The target was the UPF0125 protein HND53_11910 from Pseudomonadota: MEPNETISVEVIYIEPNSENSLKLDLVKGSNIEQAIKTSGLLDCFPEIDLSVNKVGIFSKIQTLDTILQSGDRVEIYRPLLADPKEARRQRAKKK

The starting binder was a nanobody: QVQLVESGGGSVQAGGSLRLSCAASGQTDSIKTLGWFRQAPGKEREGVAALERSDGSTYYADSVKGRFTVSLDNAKNTVYLQMNSLKPEDTALYYCAAVGAYLTNPFNLRLYPYWGQGTQVTVSA

Backbone model:
């Protein structure tokens, strides 16, 4: 394995009213989970739970072990609520 | 793991100058972006200045542009904020923050996992 070979990726947490994008350099062969953990986003947004939040690359859902290429944009999506009426009730209950 | 410790705060009359320091320790080679933020009483924390280590790019809030300068001494792992022509409106608790990535918006405080304790700057009329 060649030392010092790196890729440049972007990681973003998709949420309204906020710009949550960062760019980082990773070791070639890194996967989505490593990018997210290295980004520090899990410490910055404690509501992110990778067992719940879907992730992807350029709007395509991917698994956490997907290997990244330089130029990839890793996306963390908010949980999607299927029923707008239920989403309103969930917001009212949420603490 | 990165620890940040600010110093250099104090009281000064309007028109004066102060230089804040932020000493970084721990895994400092991982730091890519450093930012200065401030919080005045009763107001939300806001970005003041930021610096990207790769090329030395700097960013300033409009309210401080031309008066404040951010700089980095890599040998000492210390970032500075030179504050000139201080105004009473600059009175705030000033924080240093760091992150291991380059940010599209360097003033988005939610993207900084490492923060100092803050140093008080008080500017009297």
């Amino acid at each position: 394995m060649e030392p010092n070979e790196t890729i440049s990726v972007e990681v973003i947490y998709i949420e309204p009213n906020s710009e949550n994008s960062l760019k980082l350099d990773l070791v070639k062969g890194s996967n989505i989970e490593q990018a997210i953990k290295t980004s520090g986003l899990l410490d910055c947004f404690p509501e992110i739970d990778l067992s719940v939040n879907k992730v992807g690359i350029f709007s395509k859902i991917q698994t956490l072990d997907t290997i990244l290429q330089s130029g990839d944009r890793v996306e963390i999506y908010r949980p999607l609520l299927a029923d707008p009426k239920e989403a309103r009730r969930q917001r009212a209950k949420k603490k | 793991q990165v620890q940040l410790v600010e110093s250099g705060g104090g009281s000064v009359q309007a028109g004066g100058s102060l230089r804040l320091s932020c000493a970084a320790s721990g895994q400092t080679d991982s730091i890519k972006t450093l930012g200065w933020f401030r919080q005045a009483p009763g107001k939300e924390r806001e970005g003041v200045a930021a610096l990207e280590r790769s090329d030395g790019s700097t960013y300033y809030a409009d309210s401080v542009k031309g008066r404040f300068t951010v700089s980095l001494d890599n040998a000492k792992n210390t970032v500075y904020l030179q504050m000139n022509s201080l105004k009473p409106e600059d009175t705030a608790l000033y924080y240093c923050a760091a992150v291991g990535a380059y940010l599209t918006n360097p003033f988005n405080l939610r993207l900084y996992p490492y923060w100092g304790q803050g140093t008080q700057v008080t500017v009297s009329a």

The site comprised a target strand (Leu22 to Asp25), the loop before it, and a helical region from Thr38 to Phe45. The nanobody engaged it through CDR3, where every mutation lay unless noted; numbering is sequential along each chain. All structures were computed, and each effect came from comparing predicted interfaces, not from measurement.

The first step combined Tyr102 to Thr, Leu103 to Glu and Asn105 to Ser, and was predicted to bind less tightly than the start. Tyr102 had paired backbones with target Lys23, Leu103 had rested on Leu22, and Asn105 had grazed Glu19. No reliable pose remained. A charge against hydrophobic Leu22 was a plausible cause, though not isolated.

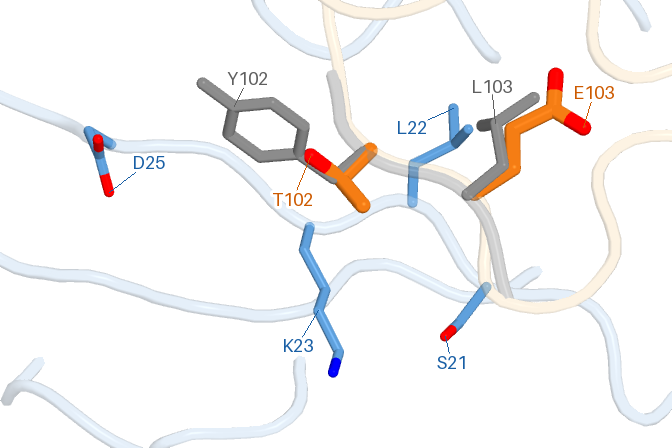
Tyr102 to Thr and Leu103 to Glu near target Leu22 and Lys23, with old side chains gray, new ones orange and target residues blue. Throughout, dashed lines are the polar contacts of just the one model drawn; only those that persist from model to model count as bonds in the text.

Leu103 to Phe was a predicted loss for binding. The contact with target Leu22 gave way to an uncertain pose, suggesting that a rigid ring fitted poorly in this version of the loop.

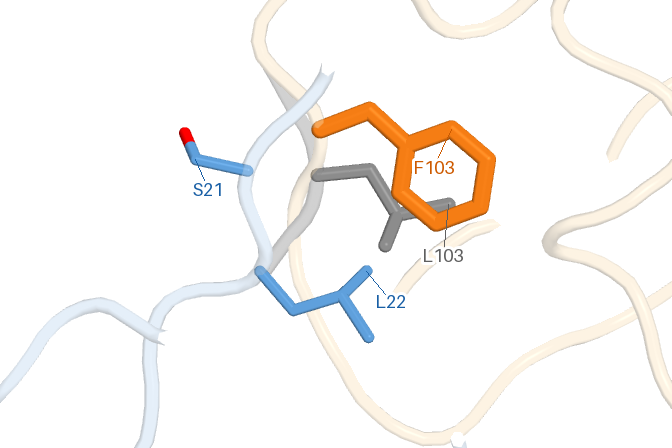
Leu103 to Phe beside target Ser21 and Leu22.

With Gly100 to Asn in place, modelled binding was stronger, and this variant became the current lead. Glycine had only brushed target Leu24; asparagine also reached Thr38. Such light contacts hardly explained the gain, although replacing glycine may have steadied the loop.

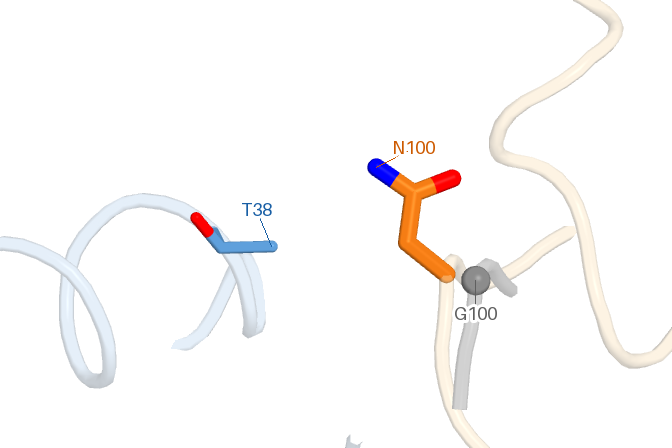
Gly100 to Asn beside target Thr38.

When Arg110 was changed to Ser, binding was expected to weaken. In the current lead, the arginine formed a salt bridge with target Glu15 and lay against Phe45. Serine had neither the charge nor the reach to do so, and the pose became unreliable.

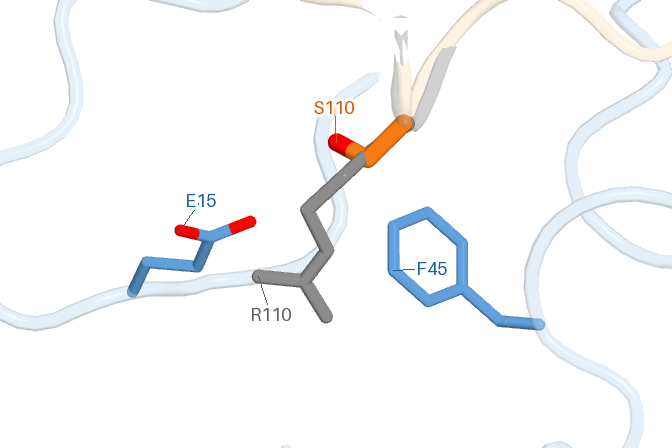
Arg110 to Ser near target Glu15 and Phe45.

The next step evaluated Ala101 to Val, which bound far more weakly in the prediction. Alanine had sat against target Leu22, while the variant could not be placed with confidence. There was probably too little room for a branched side chain.

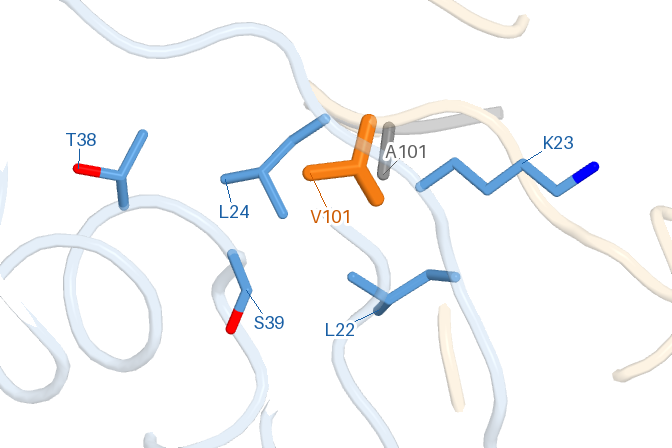
Ala101 to Val among target Leu22, Lys23, Leu24, Thr38 and Ser39.

The Leu103 to Trp variant, set against the current lead, was a much weaker predicted binder, with no dependable pose. The bulky indole probably could not settle where leucine had met target Leu22.

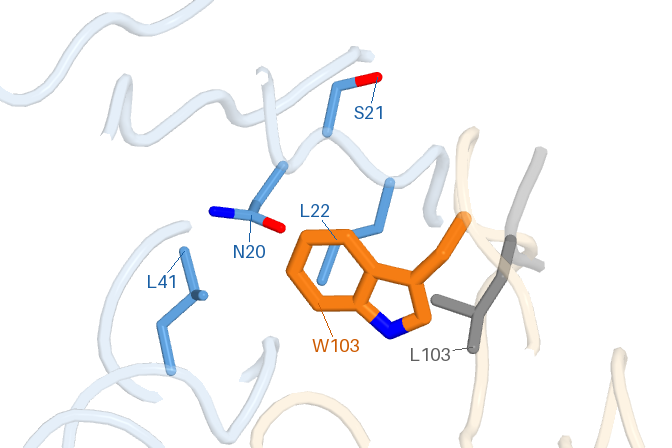
Leu103 to Trp near target Asn20, Leu22 and Leu41.

The Leu111 to Asp variant was predicted to bind far less tightly. Leucine had nestled against target Asn20, Leu22 and Phase-adjacent hydrophobic surface at Phe45. Burying a carboxylate there would likely be costly, and no convincing pose emerged.

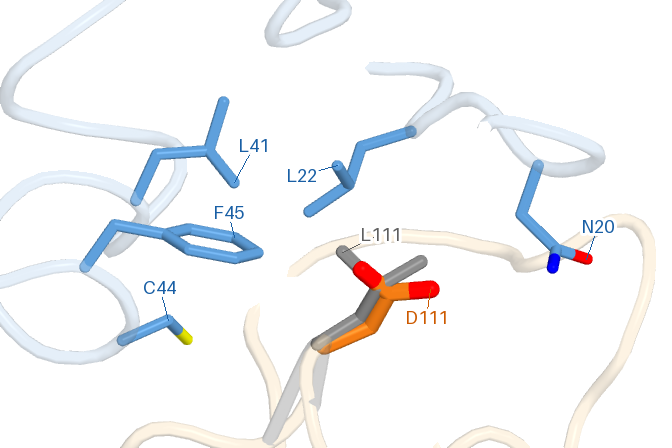
Leu111 to Asp, laid onto the earlier design's pose, near target Asn20, Leu22 and Phe45.

Pro113 to Ala was a computed loss, leaving the pose in doubt. Proline had lain against target Gly40 and Cys44, and alanine presumably gave up both packing surface and backbone rigidity.

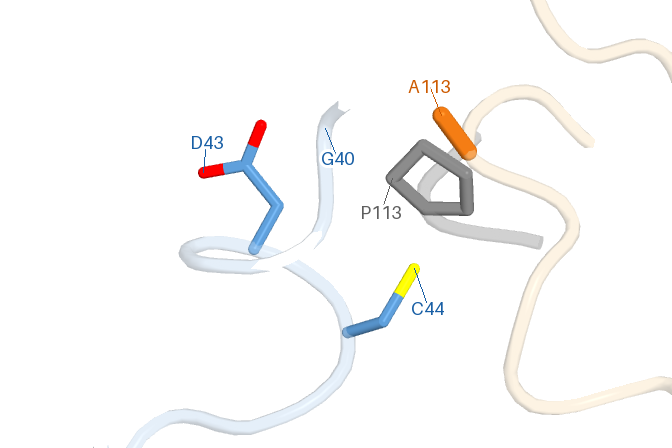
Pro113 to Ala near target Gly40, Asp43 and Cys44.

With Asn105 to Ser, Asn108 to Arg and Leu111 to Phe in place, predicted binding was much weaker. All three original residues had met target Asn20: Asn105 through a backbone hydrogen bond, Asn108 lightly, and Leu111 alongside Leu22 and Phe45. The variant lacked a trustworthy pose, and no single mutation could be blamed.

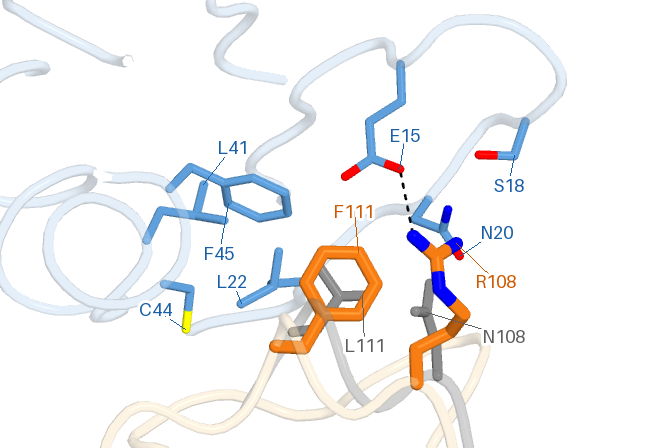
Leu111 to Phe and Asn108 to Arg near target Glu15, Asn20, Leu22 and Phe45.

When Tyr102 to Arg, Leu103 to Gly and Thr104 to Ser were applied, binding was expected to weaken. The original residues had engaged target Lys23, Leu22 and, by a hydrogen bond, Asn20, respectively; afterwards the pose was uncertain. Arginine may have repelled Lys23, or glycine may have left Leu22 uncovered.

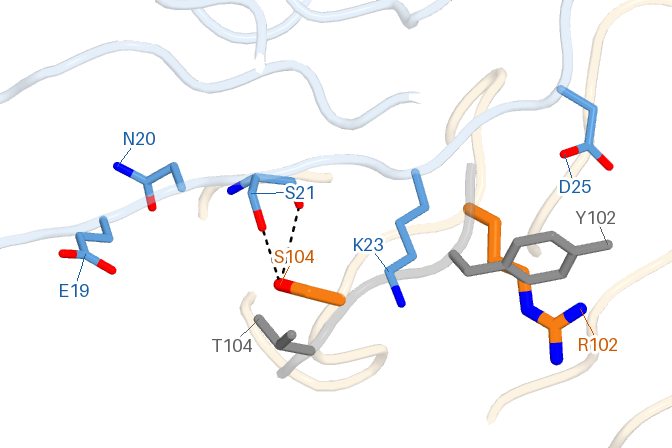
Tyr102 to Arg and Thr104 to Ser near target Asn20, Ser21 and Lys23.

The following step evaluated Tyr102 to Leu, Thr104 to Ala and Pro113 to Glu, which together bound more weakly in the model and gave no firm pose. They removed the ring against target Lys23, the hydroxyl near Asn20 and the proline on Gly40 and Cys44. The earlier alanine variant suggested that losing the proline could have been enough.

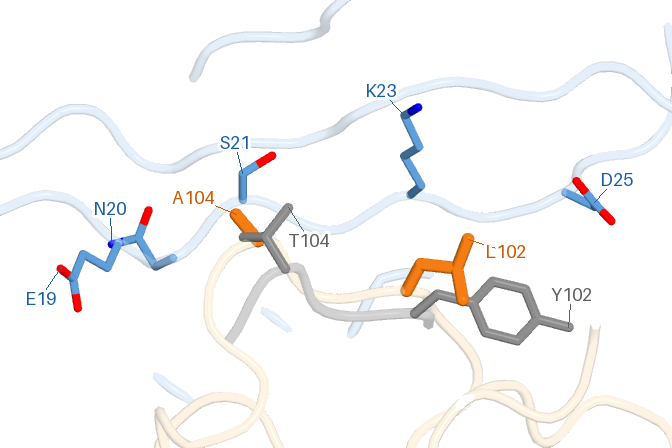
Tyr102 to Leu and Thr104 to Ala near target Asn20, Ser21 and Lys23.

The Leu111 to Lys variant was a far weaker predicted binder than the current lead and could not be reliably placed. Both charges had now fared badly here, implying that the patch around target Leu22 and Phe45 preferred an uncharged partner.

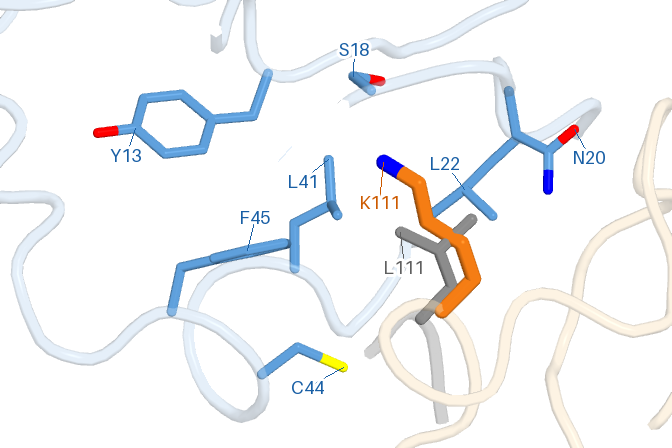
Leu111 to Lys among target Asn20, Leu22, Leu41 and Phe45.

The Tyr112 to Ser variant was predicted to bind much less tightly, again without a secure pose. Tyrosine had only skimmed target Cys44, too little to explain the drop. Its ring may instead have supported the shape of CDR3.

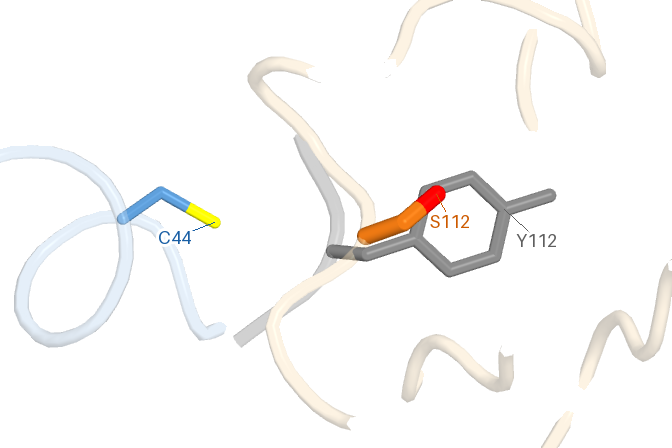
Tyr112 to Ser beside target Cys44.

Thr104 to Asp was a predicted gain for binding and joined Asn100 in the current lead. A hydrogen bond to target Asn20 was exchanged for a salt bridge with Lys23, and binder Asn100 gained a hydrogen bond to the Thr38 backbone. Either new interaction could have contributed.

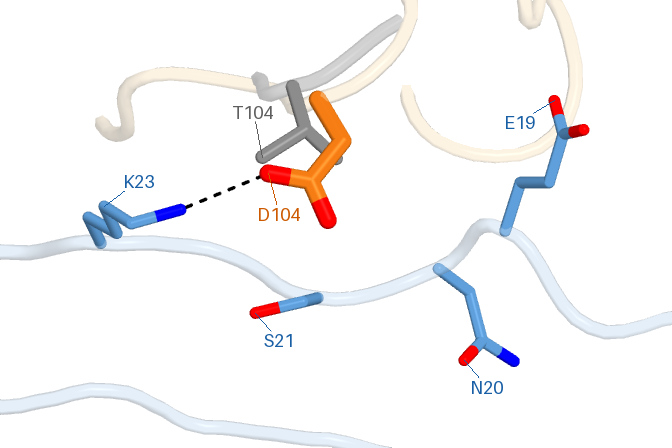
Thr104 to Asp near target Asn20, Ser21 and Lys23.

With Val99 to Trp, Asp104 to Val and Tyr112 to Arg in place, computed binding was far weaker and the pose unresolved. Val99 had lightly touched target Leu22 and Ser39, and Tyr112 had grazed Cys44. Added bulk, the missing ring and the loss of Asp104's bridge to Lys23 were all possible causes.

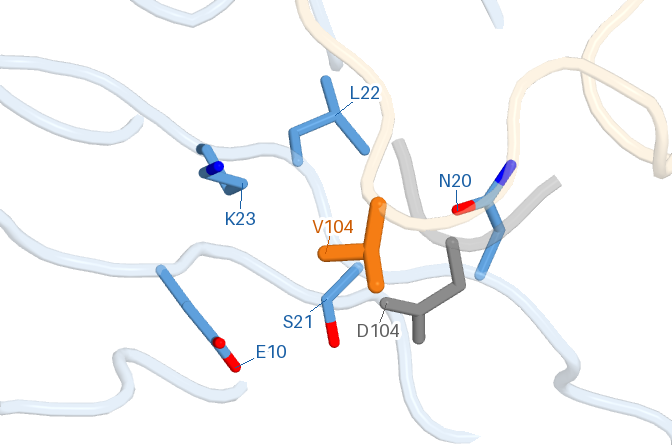
Asp104 to Val near target Asn20, Ser21 and Lys23.

When Asp29 to Phe in CDR1, Asn100 to Gly and Ala101 to Gly were applied, binding was expected to stay about the same, so the current lead was kept. Position 29 made no lasting target contact in either form. Gly100 lost the hydrogen bond to target Thr38 and just brushed Leu24, while Gly101 traded packing on Leu22 for faint contacts along the strand. These thinner contacts did not explain the tie.

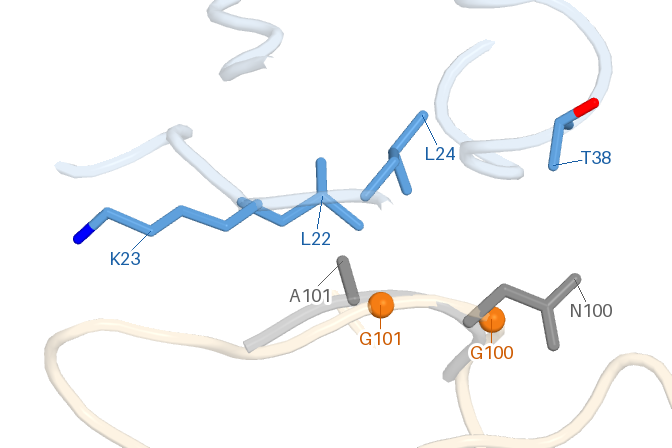
Ala101 to Gly and Asn100 to Gly near target Leu22, Lys23, Leu24 and Thr38.

The next step evaluated Asn100 to Gly alone, which bound far more weakly in the prediction. The hydrogen bond to the target's Thr38 backbone again gave way to a glancing contact with Leu24. Asparagine therefore appeared to matter, and Phe29, Gly101 or both had apparently compensated for its absence in the previous step.

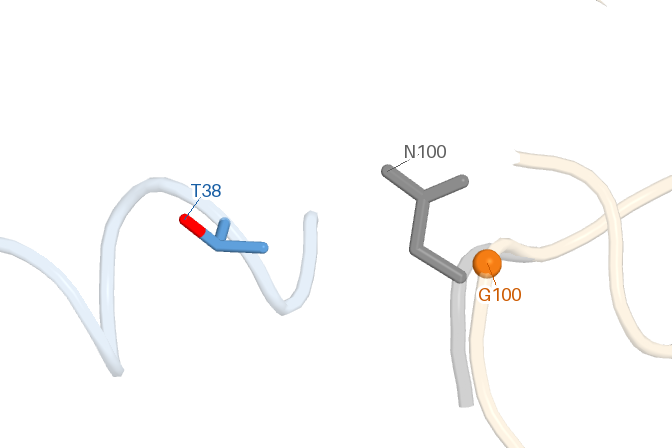
Asn100 to Gly beside target Thr38.

The variant combining Tyr102 to Thr, Leu103 to Phe and Leu111 to Tyr was a stronger predicted binder and became the current lead. Thr102 kept the backbone pairing with target Lys23 but not the side-chain packing. Phe103 covered Asn20 as well as Leu22. Tyr111 retained leucine's contacts, added Leu41 and hydrogen-bonded to the Glu19 backbone.

Elsewhere on the binder, Asp104 lost its salt bridge, it and Asn105 gained backbone hydrogen bonds to target Asn20, and Asn100 settled against Thr38. Since Phe103 alone had been unfavorable in the starting design, its fit probably depended on the surrounding mutations; none of the three could be credited individually.

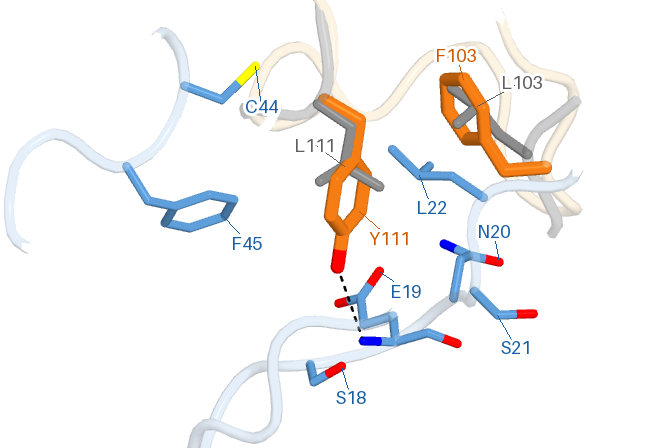
Leu111 to Tyr and Leu103 to Phe near target Glu19, Asn20, Leu22 and Phe45.

That design was the best overall, with a confidently modelled interface and far stronger predicted binding than the start. It carried Asn100, Thr102, Phe103, Asp104 and Tyr111: QVQLVESGGGSVQAGGSLRLSCAASGQTDSIKTLGWFRQAPGKEREGVAALERSDGSTYYADSVKGRFTVSLDNAKNTVYLQMNSLKPEDTALYYCAAVNATFDNPFNLRYYPYWGQGTQVTVSA

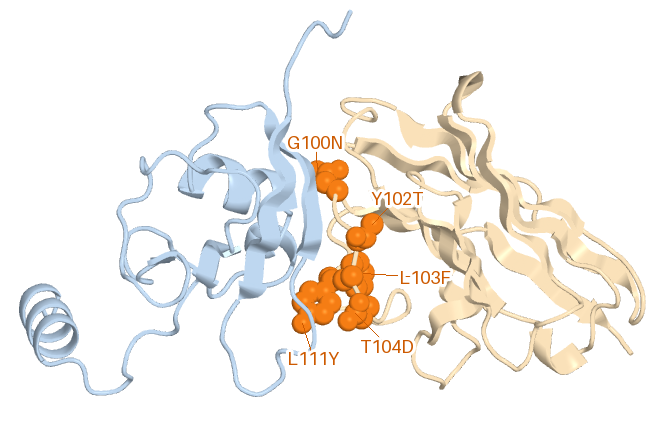
The final complex, with the target pale blue, the binder pale orange and side chains that differ from the start as orange spheres.

The predictions favored a CDR3 that covered target Leu22 and Phe45 with uncharged side chains: a small residue at 101, leucine at 103 and 111, or Phe103 and Tyr111 together with Thr102. Position 102 paired with the Lys23 backbone and did not always need a ring. Around this core they favored Asn100 at Thr38, Asp104 near Asn20 and Lys23, Arg110 spanning Glu15 and Phe45, Pro113 on Gly40 and Cys44, and the retention of Tyr112. Binder Lys32 also formed a salt bridge with target Asp25 in the final model, though it was never varied.

They disfavored charge at 111, valine at 101, tryptophan at 103, and shortening 100, 110, 112 or 113 on its own. Some effects depended on the rest of the binder, so a mutation that lost alone could still belong in a favored combination.